# Point mutations in an antibody Fv directed at a HicA family toxin

Target, a type II toxin-antitoxin system HicA family toxin: MSTLTIDAGELTAAEIIDALEDGQRVVVRLEMLGGVHEVTLRHDGTTYYCDTPTTLHKHDSADEMRTCIERMGYGRD

Starting Fv: VH: QITLKESGPTLVKPTQTLTLTCTVSGFSLTDYSVHWIRQPPGKALEWLGVIYDDDKIKYNAAFMSRLTITKDNSKNQVVLTMNNMDPVDTATYYCARKDKHSHPIAYWGQGTLVTVSS VL: DIQMTQSPSSLSASVGDRVTITCKASQDIHIWLAWYQQKPGKAPKLLIYDASSRQTGVPDRFSGSGYGTDFTFTISSLQPEDIATYFCQQGRGIGGTFGQGTKLEIK

Backbone model:
Amino acid sequence: MSTLTIDAGELTAAEIIDALEDGQRVVVRLEMLGGVHEVTLRHDGTTYYCDTPTTLHKHDSADEMRTCIERMGYGRD
Amino acid sequence: QITLKESGPTLVKPTQTLTLTCTVSGFSLTDYSVHWIRQPPGKALEWLGVIYDDDKIKYNAAFMSRLTITKDNSKNQVVLTMNNMDPVDTATYYCARKDKHSHPIAYWGQGTLVTVSS
Amino acid sequence: DIQMTQSPSSLSASVGDRVTITCKASQDIHIWLAWYQQKPGKAPKLLIYDASSRQTGVPDRFSGSGYGTDFTFTISSLQPEDIATYFCQQGRGIGGTFGQGTKLEIK
Repeated sequence: MSTLTIDAGELTAAEIIDALEDGQRVVVRLEMLGGVHEVTLRHDGTTYYCDTPTTLHKHDSADEMRTCIERMGYGRD
Repeated sequence: QITLKESGPTLVKPTQTLTLTCTVSGFSLTDYSVHWIRQPPGKALEWLGVIYDDDKIKYNAAFMSRLTITKDNSKNQVVLTMNNMDPVDTATYYCARKDKHSHPIAYWGQGTLVTVSS
Repeated sequence: DIQMTQSPSSLSASVGDRVTITCKASQDIHIWLAWYQQKPGKAPKLLIYDASSRQTGVPDRFSGSGYGTDFTFTISSLQPEDIATYFCQQGRGIGGTFGQGTKLEIK
């Protein structure tokens, strides 16, 4: 499993989902007030995961995952 | 137990330089950032700046010409220096630390009131 | 610079009431908003982070919601000990802007 590390906004939500569906783990780096924050995104063939330091979010569809990516600010508009 | 405590003068004359020290315990300054925030009496909180665990510093643009934040990891101290104090700078000054999950400021010192007057 | 506009500025309610406070950001801050309680003479206490997550030890009656620019803080059943000023803070960008605060009183 390869890992792709991006800055928030470097890829679109669609590009991120394409990478996840290709079997890559995507680590998103966000520069926030408290420092650099990293979130791990992955897909196990069935479920999409958004693994934040505080909460693991699970999504059953690419559309739900796209909404998560957009709402959290991981992707480029 | 995580604590932060502000110390320094409570009265400063206009044009003088304010120096406040934040003494921390229960965590290492090499692991966590420390923020400075102030609150003028009866007014909103104002974020002043942060010194990160890797020694990078960021300041609020409105104050950056007058602010210096430094730290000494071995003494568990973060120091705020603010030049050219004015009566409008009268406020309670806090040092604070984020929660371990890094977004919000969760641990606050008790604060120290600094009055700037003749 | 991200401005946080909080409303109302003051609020009077009875024990048991549902209380709602709002914050509006001048730019999209996604979910990166915190809510604080501040009692007179005390430092702020973090209640809600990431718009809707309760900090450890915070009672269930406190909740938050929203994303983007419009955020809501709710006390489901007001208690006497909830007399305080409440503030939001955006955590997305440098500057960590705070709302002006809402002073909550029991009538």

The site centres on a target loop running from Met32 to Gly35. Binder residues carry the prefix H: (heavy chain) or L: (light chain), target residues carry none, and numbering is sequential along each chain. In the starting complex, Leu33 rests against H:His35 and H:Trp47, while its backbone hydrogen-bonds to H:Tyr52 and L:Gly91. Nearby, Glu31 forms a salt bridge with H:Lys58. CDR-H3 reaches His37, Pro53 and Thr54, and CDR-L1 covers Met72 and Gly73.

All structures and binding outcomes here are computed predictions, with no experimental measurements behind them. Each variant is compared with the parent sequence, meaning the best design up to that point.

## H:His101Arg

H:His101Arg is predicted to make binding weaker. In the parent, this CDR-H3 histidine lies against Pro53 and Thr54 and hydrogen-bonds to the Pro53 backbone. The variant cannot be placed reliably on the target, so its contacts are unknown. A compact ring may suit this loop better than a long, charged side chain.

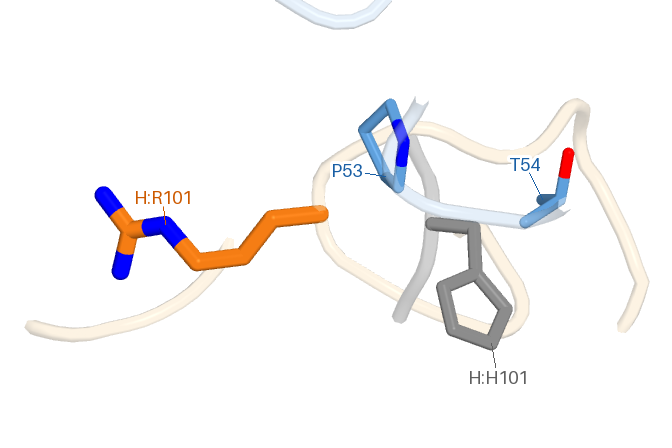
H:His101Arg overlaid on the parent pose, with the old side chain in gray, the new one in orange, and target residues Pro53 and Thr54 in blue. Dashes in these pictures mark polar contacts in a single prediction; a bond that most other predictions lack is treated as absent in the text.

## H:His35Ser

With H:His35Ser in place, the modelled binder appears to underperform the parent sequence. This CDR-H1 histidine forms part of the surface on which Leu33 sits. No dependable pose emerges for the variant, but the much smaller serine plausibly leaves the leucine less well enclosed.

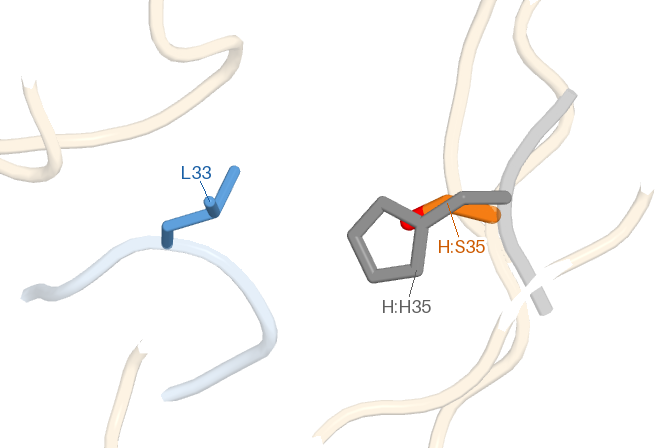
H:His35Ser beside target Leu33.

## H:Lys98Asn

Within the binder, the H:Lys98Asn change increases predicted affinity for the target. The CDR-H3 lysine presses against Gly34, whereas asparagine only grazes it. Elsewhere, L:Trp32 gains contact with His37, and both H:His101 and L:Tyr49 lose contact with Thr54. A short, neutral, polar side chain may be easier to accommodate beside the loop backbone than a long, charged one. The mutation is carried forward.

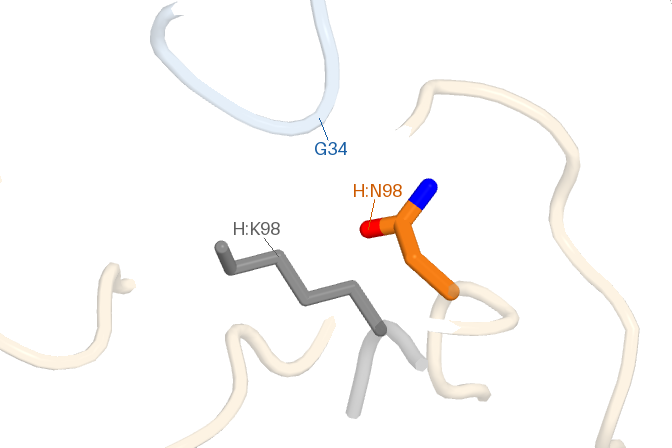
H:Lys98Asn beside target Gly34.

## H:Tyr52Glu

For the H:Tyr52Glu variant, binding is expected to be on par with that of the parent sequence. The CDR-H2 tyrosine hydrogen-bonds to the Leu33 backbone and covers Gly34 and Gly35. Glutamate instead bonds to the backbone of both glycines, although it brings a negative charge close to Glu31. In addition, H:Lys56 forms a salt bridge with Glu31, and H:Lys58 bonds to the Met32 backbone. Gains and losses seem to cancel, and tyrosine is retained.

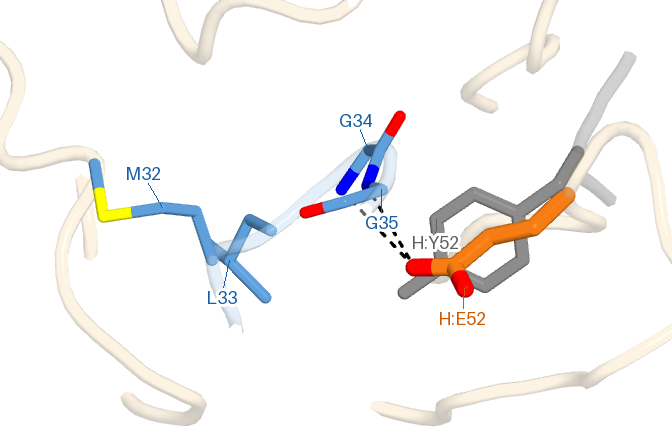
H:Tyr52Glu with the target loop from Met32 to Gly35.

## L:His30Tyr

Once L:His30Tyr is introduced, the computed interaction between binder and target strengthens. Both residues at this CDR-L1 position lie against Arg71, Met72 and Gly73, so no new partner accounts for the gain. The larger tyrosine ring may simply cover the same patch more fully. The mutation joins H:Lys98Asn in the parent sequence.

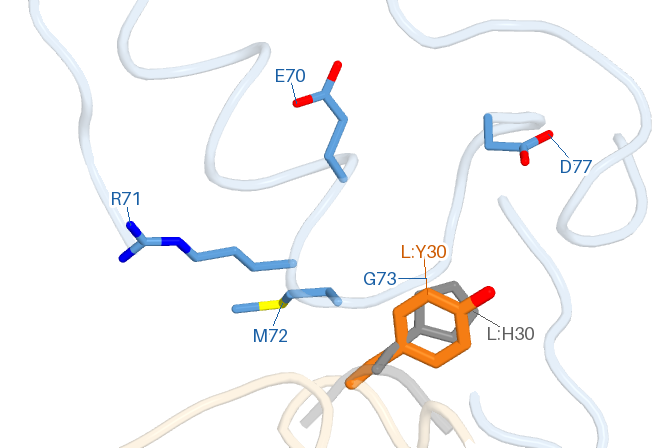
L:His30Tyr with target residues Glu70 to Gly73 and Asp77.

## L:Trp32Tyr

L:Trp32Tyr makes little difference to predicted binding. The CDR-L1 tryptophan contacts Leu30, Met32, His37 and Met72 and hydrogen-bonds to the Met72 backbone. Tyrosine preserves all of this except the His37 contact, although the neighbouring backbone bond between L:Ile31 and Arg71 is lost. An aromatic ring bearing a hydrogen-bond donor appears sufficient here. Tryptophan stays in the parent.

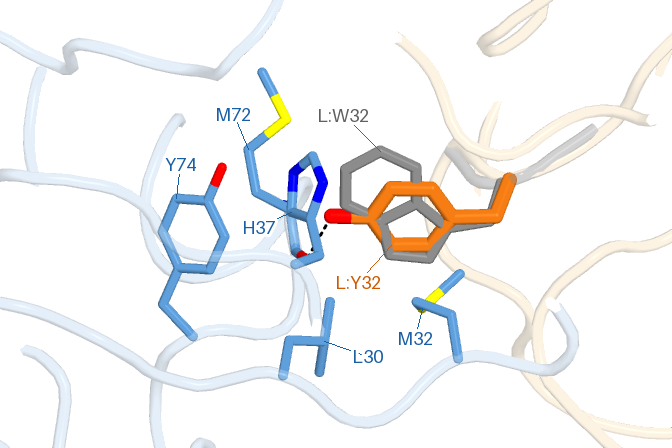
L:Trp32Tyr among target Leu30, Met32, His37, Met72 and Tyr74.

## L:Ile31Phe

With L:Ile31Phe in place, the binder is predicted to fall far short of the parent sequence. This CDR-L1 isoleucine sits against Arg71 and Met72 at the end of a target helix and shares a backbone hydrogen bond with Arg71. The variant's binding geometry is uncertain, but a rigid phenyl ring may fit poorly where the two backbones approach so closely.

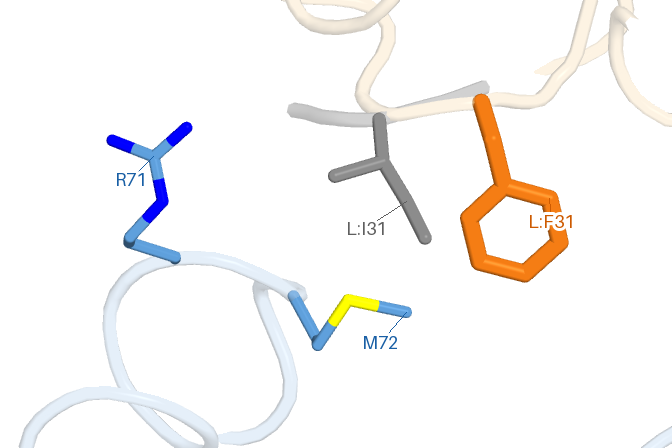
L:Ile31Phe beside target Arg71 and Met72.

## H:Ser33Tyr

The H:Ser33Tyr change sharply decreases the binder's computed affinity. The CDR-H1 serine lightly brushes Gly34, and tyrosine, despite its size, makes only marginal contact with Gly35. H:Tyr52 loses its bond to the Leu33 backbone, L:Trp32 leaves His37, and L:Asp28 comes close to the similarly charged Asp77. A salt bridge gained between H:Lys58 and Glu31 does not compensate. The added bulk probably disturbs the seating of the loop.

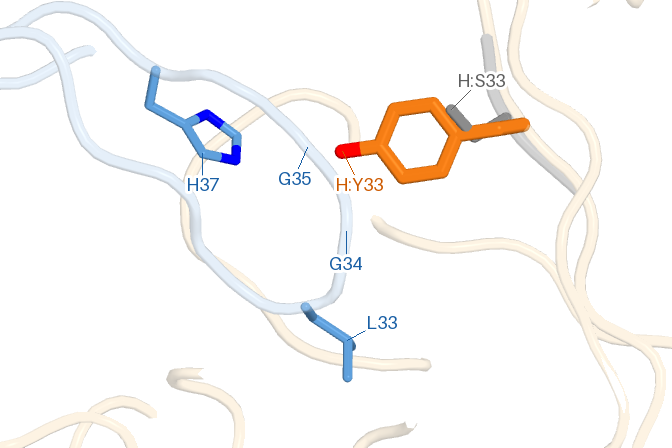
H:Ser33Tyr with target Leu33, Gly34, Gly35 and His37.

## H:Asn98Leu

For the H:Asn98Leu variant, binding is expected to be much weaker than that of the parent sequence. Like asparagine, leucine only skims the target, here at Leu33 as well as Gly34. However, the backbone bond between L:Gly91 and Leu33 disappears, and L:Trp32 loses Leu30 and His37, while H:Lys58 pairs with Glu31. Removing the original lysine's charge is thus apparently not enough, and the position seems to prefer a residue that is both compact and polar.

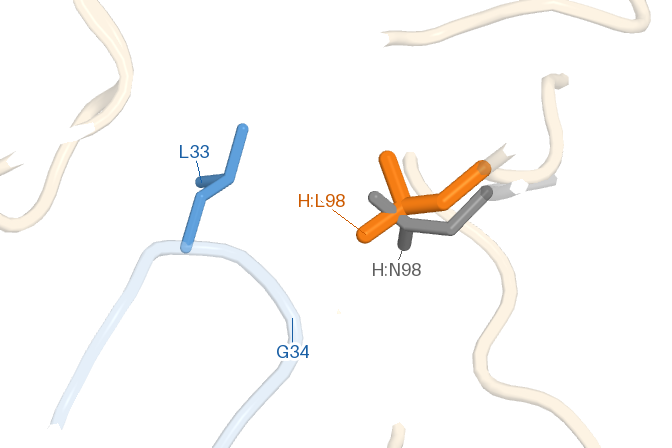
H:Asn98Leu beside target Leu33 and Gly34.

## L:Trp32Ile

Once L:Trp32Ile is introduced, the modelled interaction weakens greatly. Isoleucine reaches only Met32, giving up Leu30, His37 and Met72 along with the hydrogen bond to the Met72 backbone. L:Ile31 also loses its backbone bond to Arg71. New polar contacts, from H:His101 to Val36 and His37 and from H:Lys58 to Glu31, do not make up the difference. Isoleucine is likely too short to span the loop and the helix.

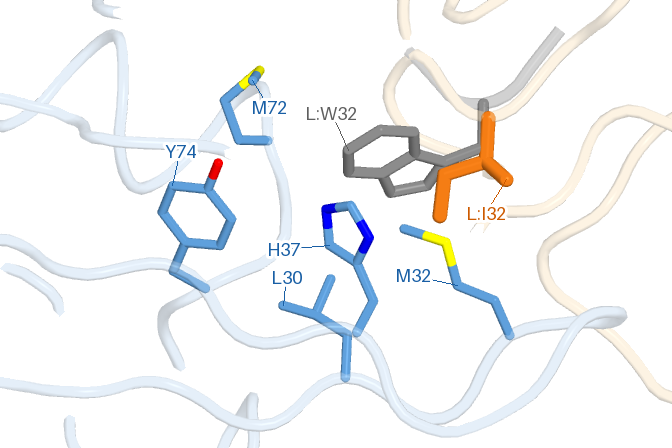
L:Trp32Ile among target Leu30, Met32, His37, Met72 and Tyr74.

## L:Tyr30Arg

L:Tyr30Arg makes predicted binding much weaker. Arginine keeps the tyrosine's contact with Gly73 but loses Arg71 and Met72. The hydrogen bonds from L:Ile31 and L:Trp32 to the helix backbone also go, although framework residue L:Tyr67 gains one to the Arg71 backbone. Since histidine and tyrosine both cover the whole patch, a ring may help hold CDR-L1 in place, and a positive charge near Arg71 may be a further cost.

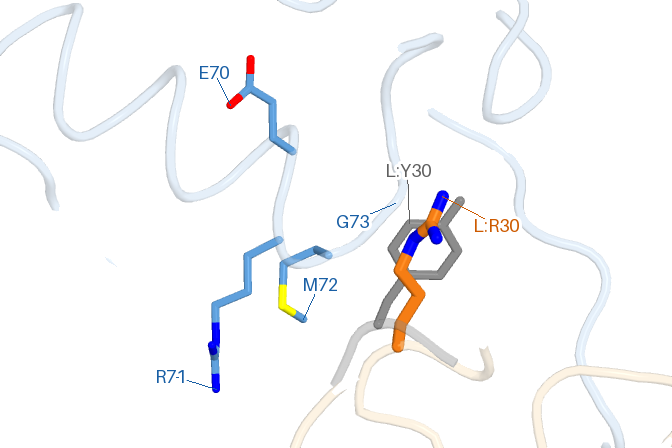
L:Tyr30Arg with target residues Glu70 to Gly73.

## L:Ile31Asp

With L:Ile31Asp in place, the modelled binder underperforms the parent sequence by a wide margin. No trustworthy pose is available to show what replaces the isoleucine's contacts with Arg71 and Met72. Aspartate might seem a natural partner for the arginine, but it removes nonpolar surface and would put a charge beside the methionine. Together with the phenylalanine result, this suggests that both shape and hydrophobicity matter.

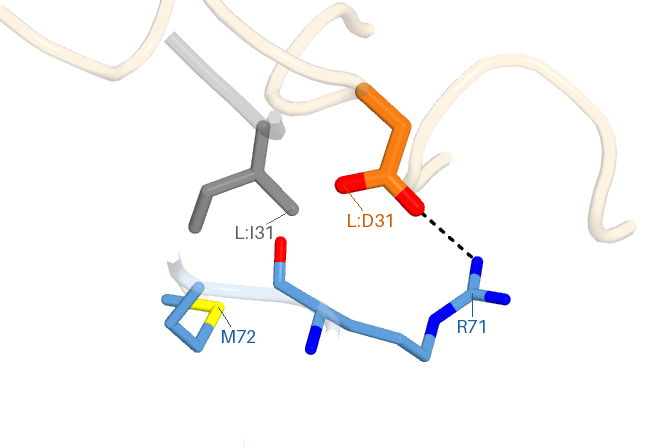
L:Ile31Asp beside target Arg71 and Met72.

## L:Gly95Pro

The L:Gly95Pro change increases the binder's predicted affinity. Neither glycine nor proline at this CDR-L3 position makes a persistent contact with the target, so contacts do not explain the result. Proline restricts backbone motion and could steady the loop that presents L:Gly91 to Leu33. The mutation is carried forward with H:Lys98Asn and L:His30Tyr.

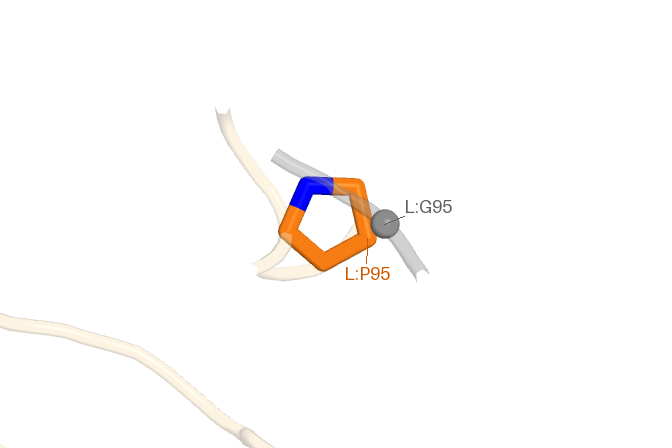
L:Gly95Pro, with no target residue near enough to be drawn.

## L:Gly96Met

For the L:Gly96Met variant, expected binding is far weaker than that of the parent sequence. This CDR-L3 glycine lies just within reach of Leu33. The variant yields no reliable arrangement of the complex. A side chain here could take up room that Leu33 needs, or disfavor a backbone conformation that glycine allows.

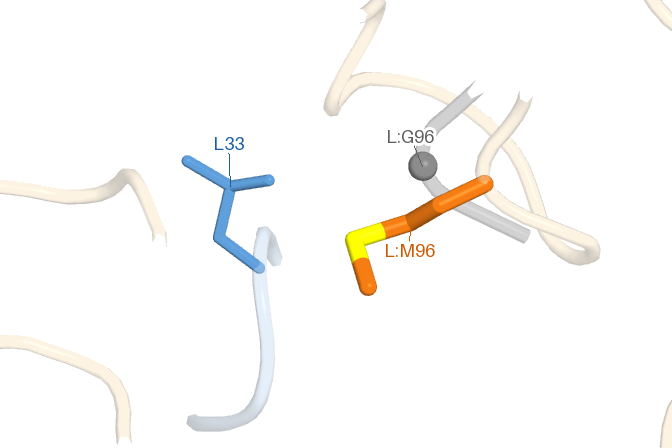
L:Gly96Met beside target Leu33.

## L:Trp32Met

Once L:Trp32Met is introduced, the predicted interaction weakens substantially. Methionine still meets Leu30 and Met32 but loses His37, Met72 and the bond to the Met72 backbone. H:His103 also releases Thr54, and L:Ile31 no longer rests on Arg71, while H:Ser33 gains a bond to the Gly34 backbone and L:Tyr49 reaches Thr54. A flexible hydrophobic chain seems unable to replace a flat ring and its hydrogen-bond donor.

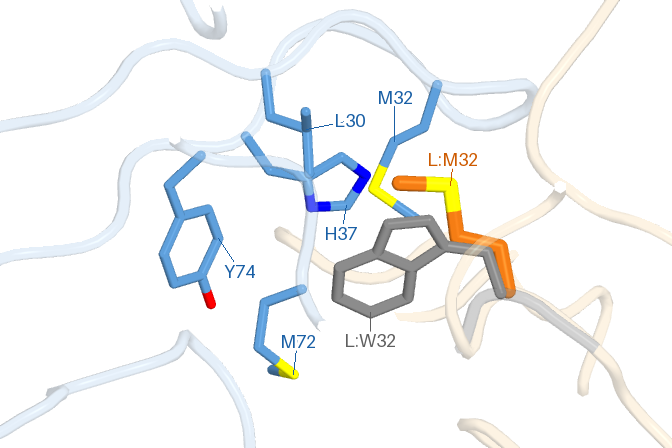
L:Trp32Met among target Leu30, Met32, His37, Met72 and Tyr74.

## L:Gly96Ile

L:Gly96Ile is predicted to make binding much weaker. As with methionine, the complex is too uncertain to show what becomes of the glycine's light contact with Leu33. A branched and an unbranched side chain fare similarly, which is consistent with a lack of space or a need for glycine's backbone freedom.

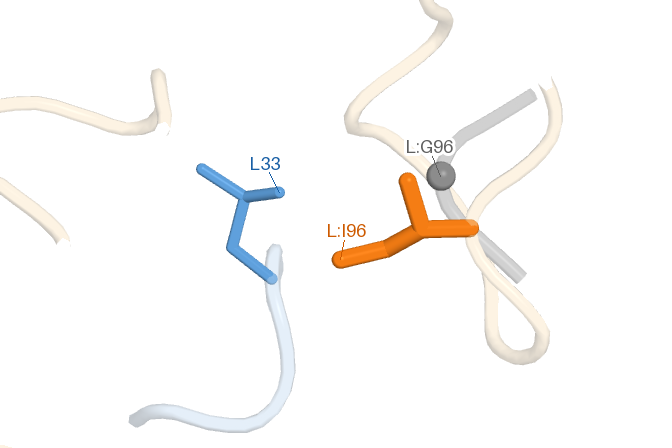
L:Gly96Ile beside target Leu33.

## L:Trp32Leu

With L:Trp32Leu in place, computed binding falls well below that of the parent sequence. Of the tryptophan's partners, leucine retains only Met32, and the binder shifts on the target. H:Pro104 now meets Leu33, but H:His103 loses Thr54 and L:Tyr30 loses a hydrogen bond it makes to Asp77 in the parent. Leucine, isoleucine and methionine all give up Met72 whereas tyrosine keeps it, which points to the importance of that link.

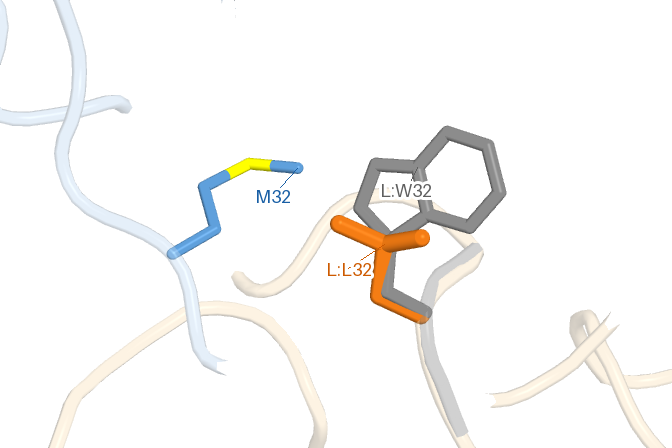
L:Trp32Leu beside target Met32, with the parent binder overlaid on the variant's pose.

## L:Arg92Asn

Within the binder, the L:Arg92Asn change decreases predicted affinity. The CDR-L3 arginine hydrogen-bonds to the Glu31 backbone, whereas asparagine makes only glancing contact with Glu31 and Met32. CDR-L1 is affected too, as L:Tyr30 loses its bond to Asp77 and L:Ile31 loses its hold on Arg71. Asparagine is probably too short to reach the target backbone, and arginine is retained.

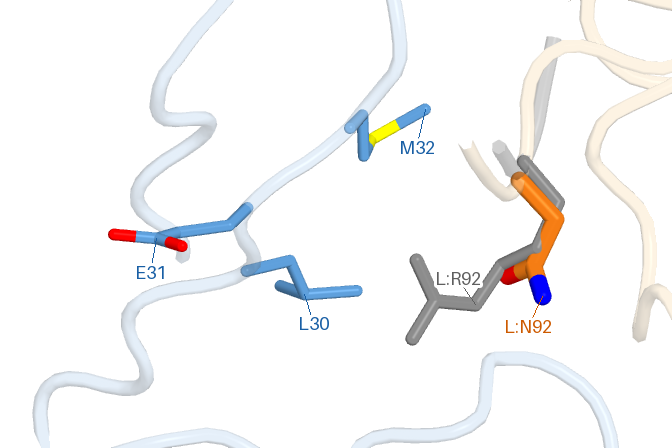
L:Arg92Asn with target Leu30, Glu31 and Met32.

## H:Lys98Asn + L:His30Tyr + L:Gly95Pro

The best design in the series carries H:Lys98Asn + L:His30Tyr + L:Gly95Pro. It is predicted to bind far better than the starting Fv, and its interface is modelled with confidence.

Final Fv: VH: QITLKESGPTLVKPTQTLTLTCTVSGFSLTDYSVHWIRQPPGKALEWLGVIYDDDKIKYNAAFMSRLTITKDNSKNQVVLTMNNMDPVDTATYYCARNDKHSHPIAYWGQGTLVTVSS VL: DIQMTQSPSSLSASVGDRVTITCKASQDIYIWLAWYQQKPGKAPKLLIYDASSRQTGVPDRFSGSGYGTDFTFTISSLQPEDIATYFCQQGRGIPGTFGQGTKLEIK

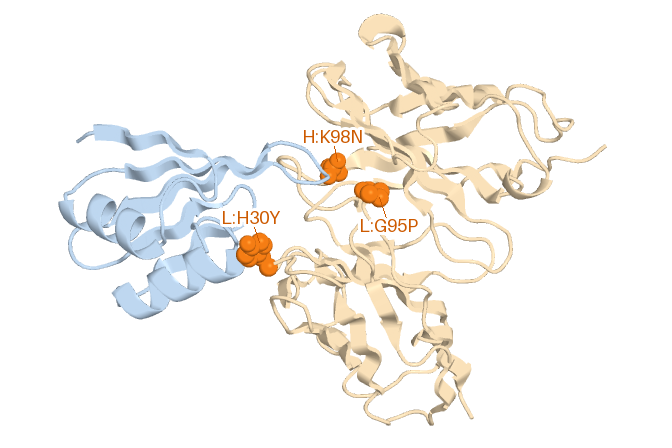
The whole final complex, with the target in pale blue, the binder in pale orange, and side chains that differ from the start as orange spheres.

## What the target wants from a binder

The predictions favor a binder that holds both the Met32 to Gly35 loop and the helix end at Arg71 and Met72. CDR-L1 links the two. It does best with tyrosine at L:30, isoleucine at L:31, and an aromatic hydrogen-bond donor, tryptophan or tyrosine, at L:32. Arginine at L:30, phenylalanine or aspartate at L:31, and nonaromatic hydrophobic residues at L:32 all carry large predicted penalties.

Around Leu33 and the two glycines, the models favor close enclosure without crowding: histidine at H:35, a small residue at H:33, compact and polar asparagine at H:98, and glycine at L:96. Tyrosine at H:33, leucine at H:98 and hydrophobic bulk at L:96 are strongly disfavored. Proline is preferred at L:95 despite making no steady target contact.

Many of the modelled hydrogen bonds go to the target backbone, and the predictions favor side chains that reach it. Histidine at H:101 and arginine at L:92 outperform their replacements, while H:52 accepts either tyrosine or glutamate. A salt bridge to Glu31 does not rescue variants that lose their hold on the loop or the helix.